Scientist: A glutamate stands out on this helical site, hydrogen-bonded to the starting nanobody's CDR2 and flanked by hydrophobic side chains. The target is a Chryseobacterium protein-disulfide isomerase, possibly a single domain of it.

Target sequence: MSVLRIPVSPNDHVQGDPNTAKIVLVEYGDYQCPYCGHAFPLVKRFAEEHSDEVAFIFRNFPLTDSHEYAMAAATIAEAAGKQGKFWEMHDLIYNNQNMLNEDMLKECIKALKLDIHKVENDITTANLQDKIETDFEGGVRSGVNGTPSFFVNNQKWEDYDGTYDSFIDLLS

Starting nanobody: QVQLQESGGGLVQPGGSLRLSCAASGTTDSPLALGWYRQAPGKERELVASIFLEDPTNYAESVEGRFTISRDNVKNTLYLQMNSLKPEDTAMYYCRDFLRLSWGQGTQVTVSS

Backbone model:
């Protein structure tokens, strides 16, 4: 129960190279979770400053019972991913997390100049939600019971404490 | 949570018209992605029309030119104007919020001579 049950694959959103990185960091996260919002700038800094050593993967874990807009945000991020702009949308949503609702997501779509007809078609085919559900179920099987949950080299990272220093310790 | 309630179904003769309504409640903002599905007896539920933002963007080939999806953001209501109805349009019609993964209860449309 302490290991990642779903291996990193080409279907994942990846920054860096998971085949060569010393540290493969997987996050199960929720766009409406305040703790994920807190972690976002720490992870972004860590992955960017240590891009030679770190590969970062984000997987969806929307807590839909508690977070009214978590599924909507995850779906729009995946739609952006179909147009090569997953990370841009991911960052835009977290940077504006305090205003998250469907009107805010509309403005994010416009800001990134996404093809609106493609977004609509991708939403209606259910492929986006299937990917999100696969992420969620894989997280549950891996022992994720809240967000953010991190895995480092396939092992659940229990020492995350909400500080940047905890990420730096992974390099030791 | 968003709740969806359909209305406007009924019995109509071939060539007639109906306007379906779907009222959305339990939310303070306008849903981005809404649609109408239908399910005829013994068939799979199929997408009839969808609207994303202000643009009607998808229609089933079987209804194109006859049905028009629209919405009123002040009333938080989705509409389906159904013209030139055919017996093949007989089905239970459902409202869908794609981003909240919500369904309405359905409204029956029966087209018979």
């Amino acid at each position: 129960m302490s290991v990642l049950r779903i291996p990193v694959s080409p279907n994942d959103h990846v920054q860096g190279d998971p085949n060569t990185a010393k540290i493969v960091l997987v996050e199960y996260g929720d766009y409406q979770c305040p703790y994920c919002g807190h972690a976002f700038p720490l992870v972004k800094r860590f992955a960017e400053e240590h891009s030679d050593e770190v590969a970062f993967i984000f997987r969806n874990f929307p807590l839909t019972d508690s977070h009214e807009y978590a599924m909507a945000a995850a779906t729009i991020a995946e739609a952006a991913g179909k147009q090569g702009k997953f990370w841009e949308m991911h960052d835009l949503i977290y940077n504006n997390q305090n205003m998250l609702n469907e009107d805010m997501l509309k403005e994010c779509i416009k800001a990134l100049k996404l093809d609106i007809h493609k977004v609509e078609n991708d939403i209606t085919t259910a492929n986006l939600q299937d990917k999100i559900e696969t992420d969620f179920e894989g997280g549950v099987r891996s022992g994720v019971n809240g967000t953010p949950s991190f895995f480092v080299n396939n092992q659940k990272w229990e020492d995350y404490d909400g500080t940047y220093d905890s990420f730096i310790d992974l390099l030791s | 949570q968003v709740q969806l309630q359909e209305s406007g179904g009924g019995l109509v003769q071939p060539g007639g018209s109906l306007r379906l309504s779907c009222a959305a409640s339990g939310t303070t903002d306008s849903p981005l992605a809404l649609g109408w599905y239908r399910q005829a007896p013994g068939k799979e539920r199929e997408l009839v029309a969808s609207i994303f933002l202000e643009d009607p963007t998808n229609y089933a080939e079987s209804v194109e030119g006859r049905f028009t999806i629209s919405r009123d953001n002040v009333k938080n209501t989705l509409y389906l104007q159904m013209n030139s109805l055919k017996p093949e349009d007989t089905a239970m019609y459902y409202c869908r919020d794609f981003l909240r993964l919500s369904w309405g209860q359905g409204t029956q449309v029966t087209v018979s001579s």

How do they meet?

Colleague: All structures and outcomes here are computed, with nothing measured experimentally. Numbering runs sequentially along each chain, without an antibody scheme, making your glutamate Glu120. The binder's CDR1 lies against target Glu102 and Lys106, while its CDR3 reaches a hydrophobic patch around target Ile123.

Scientist: What happens to affinity when L32T is introduced into CDR1?

Colleague: Predicted affinity falls, so the starting design remains the current lead. Leucine rests against target Glu102 and Lys106. Threonine keeps the backbone hydrogen bond to Glu102 but packs only against Lys106. Binder Ser30 gains a backbone bond to that lysine, apparently too little compensation.

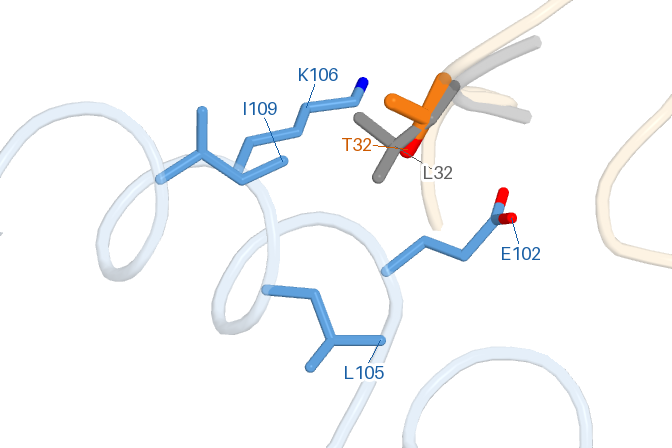
L32T near target Glu102 and Lys106, with the old side chain gray, the new one orange and target residues blue. These views use one predicted model apiece and draw its polar contacts as dashes; a bond that most other predictions lack is treated as absent in the text.

Scientist: Does D29V/P56D disrupt association with the target?

Colleague: No, association is predicted to improve, and both substitutions are kept. In CDR1, Val29 gives up aspartate's hydrogen bonds to target Tyr69 and Glu102, but removes a negative charge near Asp103 and lies along Asn101, Glu102 and Asp103. In CDR2, where proline makes no steady contact, Asp56 meets target Ile116 and hydrogen-bonds to His117, despite the nearby charge of Glu120. Either substitution, or both, could account for the gain.

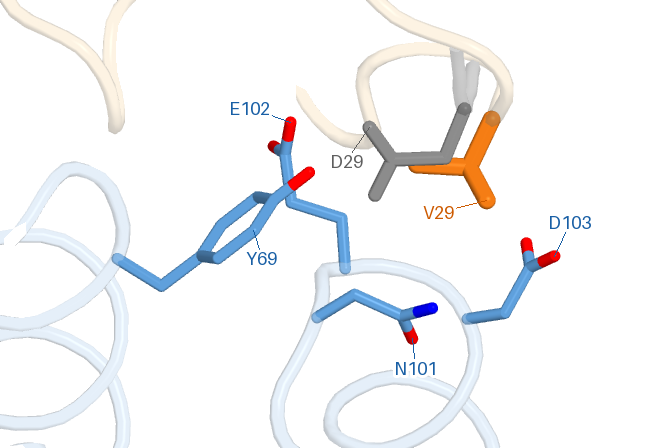
D29V beside target Tyr69, Asn101, Glu102 and Asp103.

Scientist: How would you rate A33L as a modification to binding?

Colleague: Beneficial, by prediction, and it joins the current lead. This CDR1 alanine only grazes target Ile123, whereas leucine settles against both Ile123 and Glu120. The longer side chain probably fills spare room, though binder Phe52 loses its own contact with that isoleucine.

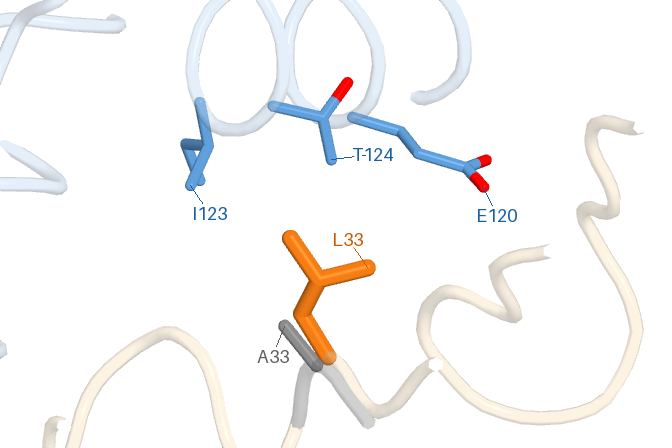
A33L with target Glu120, Ile123 and Thr124.

Scientist: Is complex formation favoured or disfavoured by L32D?

Colleague: Strongly disfavoured in the model, so Leu32 stays. No reliable binding arrangement emerges. Replacing leucine's packing against target Glu102 and Lys106 with a short acid plausibly costs nonpolar contact and repels the glutamate.

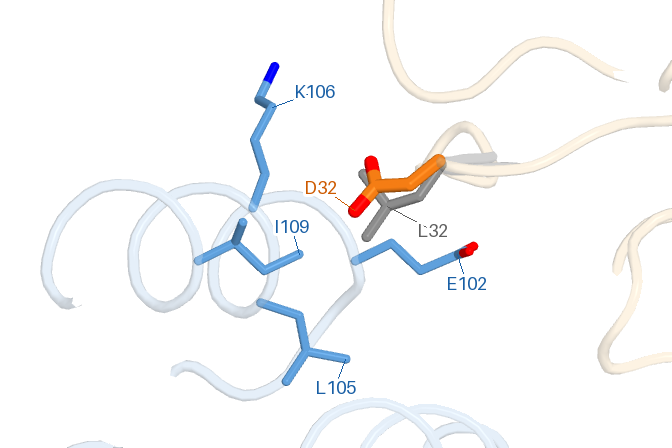
L32D laid onto the earlier design's pose, near target Glu102 and Lys106.

Scientist: And what does the opposite charge, L32K, do to affinity?

Colleague: Predicted affinity falls sharply, again without a dependable pose, and the current lead stands. With threonine, aspartate and lysine all faring worse, I infer that this position needs hydrophobic bulk against the carbon stems of target Glu102 and Lys106. Charged neighbours need not call for a charged partner.

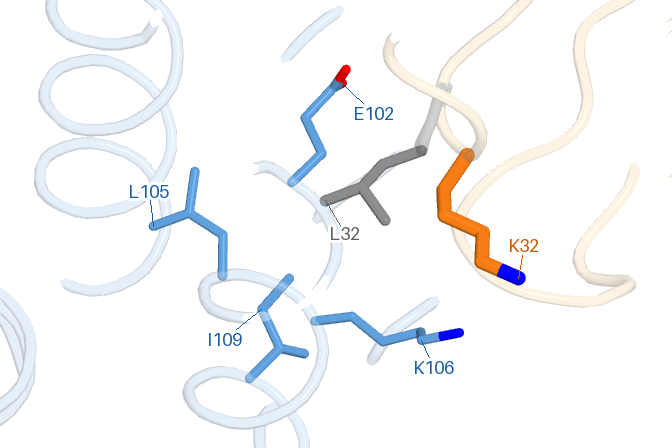
L32K superimposed on the earlier design's pose, with target Glu102, Leu105, Lys106 and Ile109.

Scientist: Does L33T disrupt association?

Colleague: Yes, modelled association suffers badly, so Leu33 is retained. Threonine still touches target Ile123 but no longer reaches Glu120. Binder Leu47, in the framework, also parts from target Thr124, and binder Leu99 from target Ile76. The larger leucine may help seat the surrounding interface.

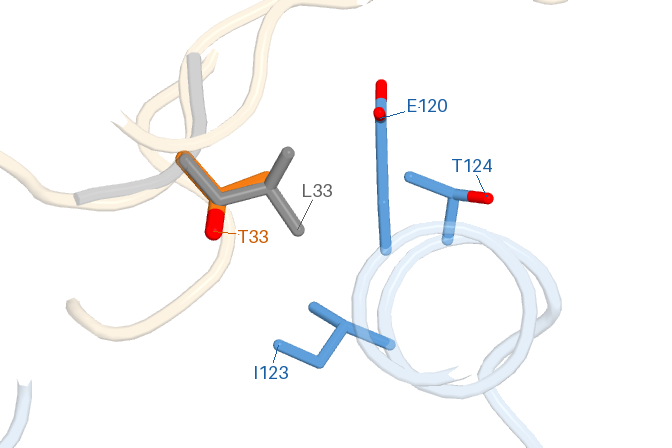
L33T beside target Glu120, Ile123 and Thr124.

Scientist: How does D56S rate?

Colleague: Neutral, most likely, on these predictions, and Asp56 stays. Serine loses the packing against target Ile116 and His117, but preserves the His117 hydrogen bond and replaces a like-charge encounter with a hydrogen bond to Glu120. Binder Leu53 also picks up target Ile109. The gains and losses seem to cancel.

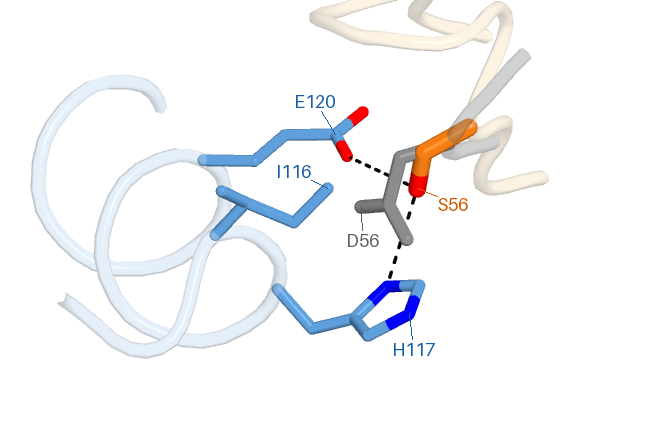
D56S with target Ile116, His117 and Glu120.

Scientist: Does N58I favour or disfavour the complex?

Colleague: It favours it in the prediction, and this variant becomes the current lead. Going in, the CDR2 asparagine hydrogen-bonds only to target Asn121. Isoleucine instead lies across His117, Glu120 and Asn121, while its backbone bonds to Glu120. Covering this polar stretch of helix appears to be worth more than the side-chain bond surrendered.

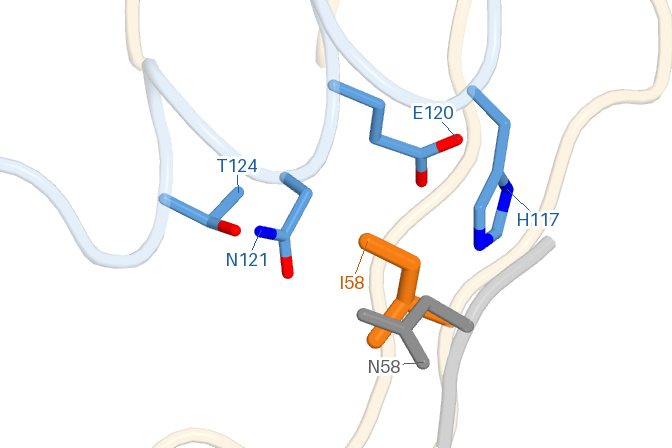
N58I near target His117, Glu120 and Asn121.

Scientist: What happens to affinity with L53P/T57G?

Colleague: Computed affinity drops steeply, and neither CDR2 substitution is kept. In the current lead, Leu53 contacts target Lys106 and Ile116, and binder Thr57 makes a backbone bond to target Glu120. The variant cannot be placed with confidence. Proline could distort the loop and glycine could loosen it, but their effects cannot be separated.

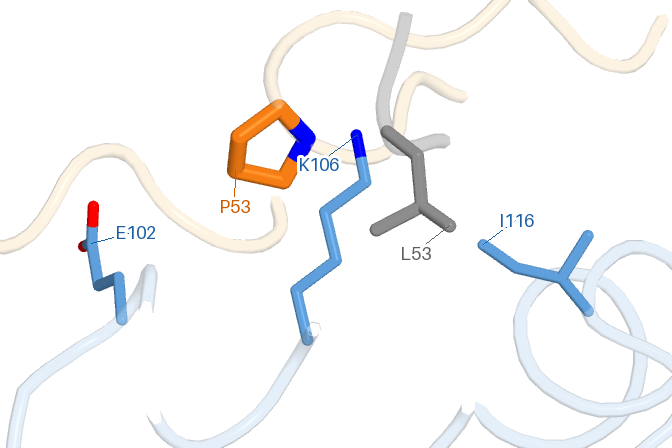
L53P with target Glu102, Lys106 and Ile116.

Scientist: Is association disrupted by P31I?

Colleague: No, predicted association is essentially unaffected, and Pro31 remains. Either residue at this CDR1 position only brushes target Glu102. Nearby, binder Ser30 gains hydrogen bonds to target Asp103 while binder Val29 slips off target Asn101 and Glu102, which looks like an even exchange.

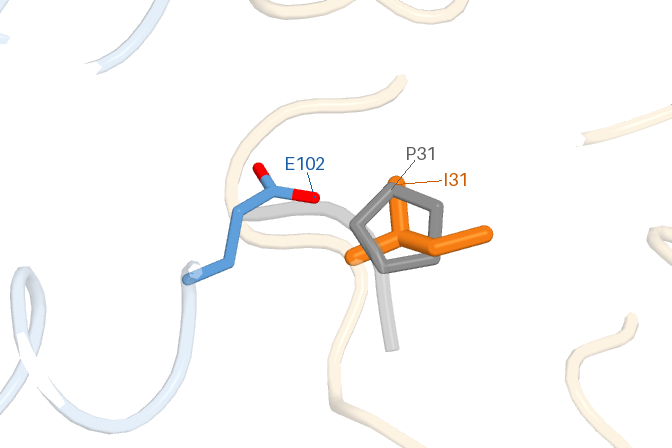
P31I beside target Glu102.

Scientist: What is your rating of D56F?

Colleague: Harmful, the model suggests, so it is dropped. Phenylalanine keeps contact with target Ile116 but loses His117, hydrogen bond included. Binder Ile58 also loses its backbone bond to target Glu120, and binder Leu99 its contact with target Ile76. The ring may be nudging its neighbours out of place.

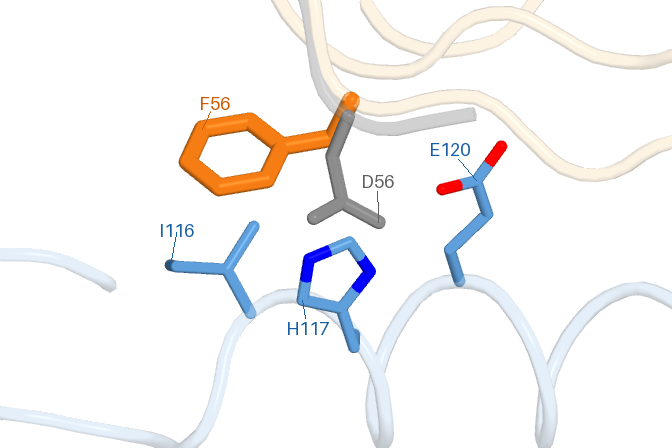
D56F near target Ile116, His117 and Glu120.

Scientist: Is complex formation helped or hindered by E54W/F98W?

Colleague: Greatly hindered, by prediction, with no trustworthy pose, so the current lead is unchanged. Its CDR2 Glu54 forms a salt bridge with target Lys106, and its CDR3 Phe98 sits against target Ile123 and Thr124, with a backbone bond to Gln129. Tryptophan cannot make that salt bridge and may be too large at position 98; either could be responsible.

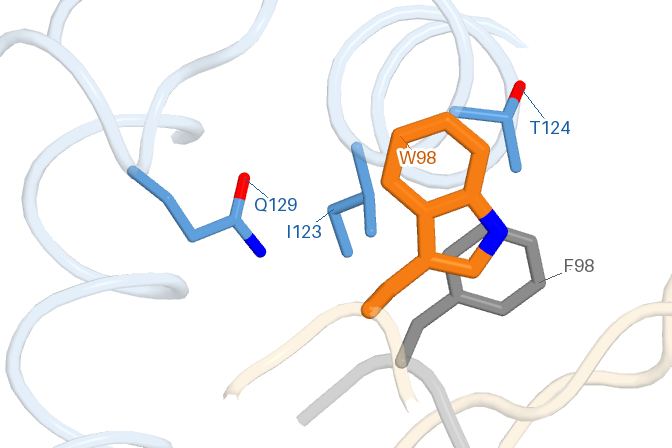
F98W with target Ile123, Thr124 and Gln129.

Scientist: How does affinity respond to L53Y?

Colleague: Expected affinity holds about steady, and Leu53 stays. Tyrosine retains contact with target Lys106 but leaves Ile116. Binder Phe52 trades target Val119 for Ile109, binder Asp55 replaces Asp56 against target Ile116, and binder Glu54 loses its salt bridge. The loop seems able to rearrange, and that bridge looks dispensable here.

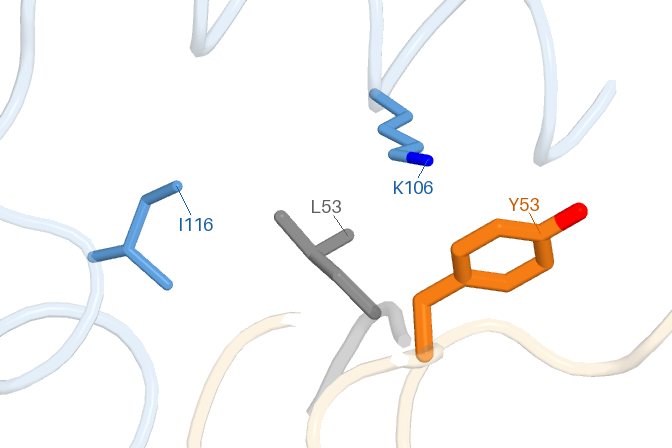
L53Y beside target Lys106 and Ile116.

Scientist: Does D56M disrupt association?

Colleague: Yes, association is predicted to weaken, so Asp56 is retained. Methionine still packs against target Ile116 and His117, but the His117 hydrogen bond disappears, as does binder Ile58's backbone bond to target Glu120. Alongside serine and phenylalanine, this suggests that hydrogen bonding matters more at position 56 than packing or charge.

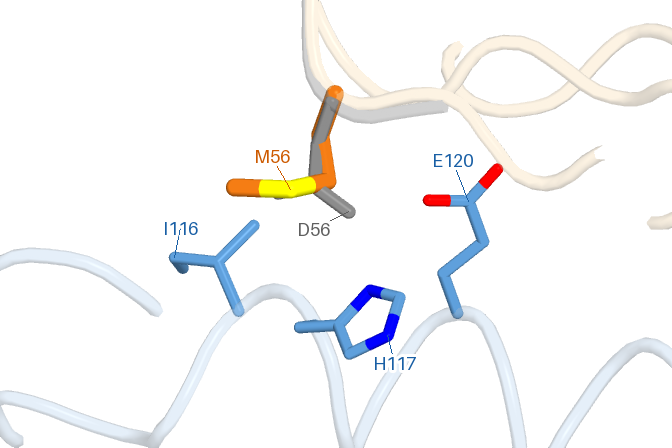
D56M with target Ile116, His117 and Glu120.

Scientist: How would you judge V29T?

Colleague: Probably neutral for modelled binding, so Val29 stays. The similarly shaped threonine keeps contact with target Asn101 and Asp103, and swaps packing against Glu102 for a hydrogen bond. Binder Leu32 meanwhile loses its backbone bond to that glutamate, perhaps offsetting the new one.

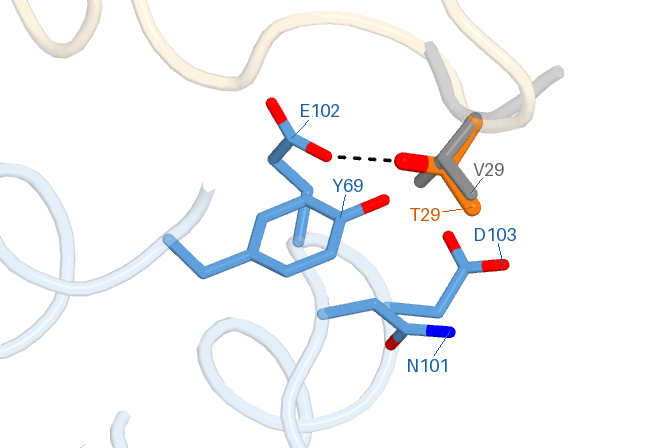
V29T near target Asn101, Glu102 and Asp103.

Scientist: Is the complex favoured or disfavoured by I51P?

Colleague: Heavily disfavoured in the prediction, which yields no convincing pose, and Ile51 remains. This CDR2 residue scarcely reaches target Glu120, so direct contacts do not explain the loss. Proline may disturb the backbone that positions its neighbours.

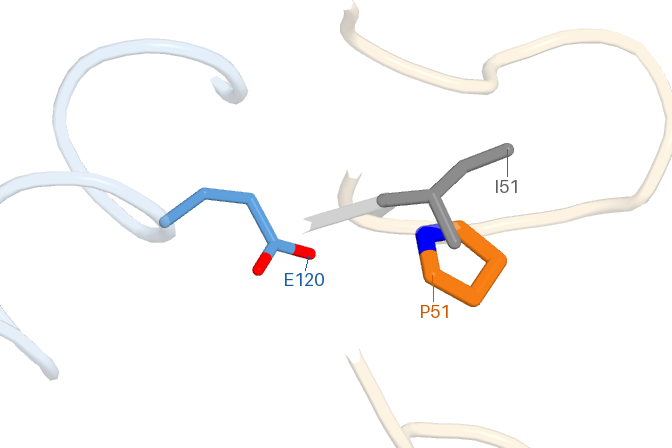
I51P beside target Glu120.

Scientist: Which design comes out best overall?

Colleague: The one carrying D29V/A33L/P56D/N58I. It is predicted to bind far better than the start, with a confidently modelled interface.

Final sequence: QVQLQESGGGLVQPGGSLRLSCAASGTTVSPLLLGWYRQAPGKERELVASIFLEDDTIYAESVEGRFTISRDNVKNTLYLQMNSLKPEDTAMYYCRDFLRLSWGQGTQVTVSS

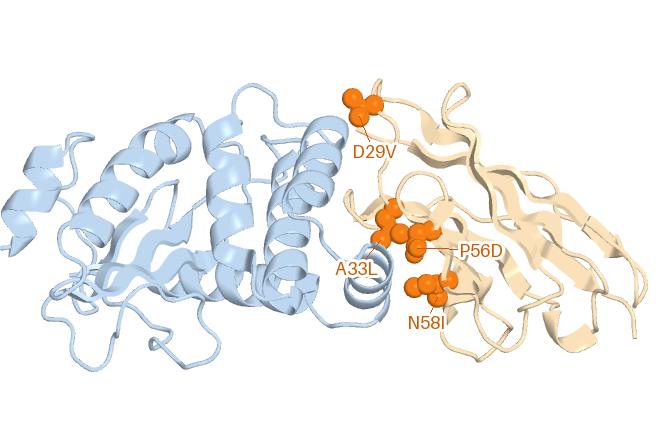
The whole final complex, with the target pale blue, the binder pale orange and side chains that differ from the start as orange spheres.

Scientist: So what does this target want from a binder?

Colleague: The predictions favour hydrophobic side chains laid along its helices, even over charged residues: Leu32 against target Glu102 and Lys106, Leu33 against target Glu120 and Ile123, and Ile58 across target His117, Glu120 and Asn121. Binder position 56 suits a small hydrogen-bonding partner for target His117, either aspartate or serine, and binder position 29 accepts uncharged valine or threonine.

The binder's Ser50, Phe52, Phe98, Leu99 and Arg100 also carry the modelled interface, though none is varied alone. The serine bonds to target Glu120, the phenylalanines and leucine cover the hydrophobic surface around target Ile116 and Ile123, and the arginine forms salt bridges with target Glu68 and Glu102.

In the binder, the predictions argue against polar or charged residues at 32, threonine at 33, large nonpolar residues at 56, proline at 51, and the pairs L53P/T57G and E54W/F98W.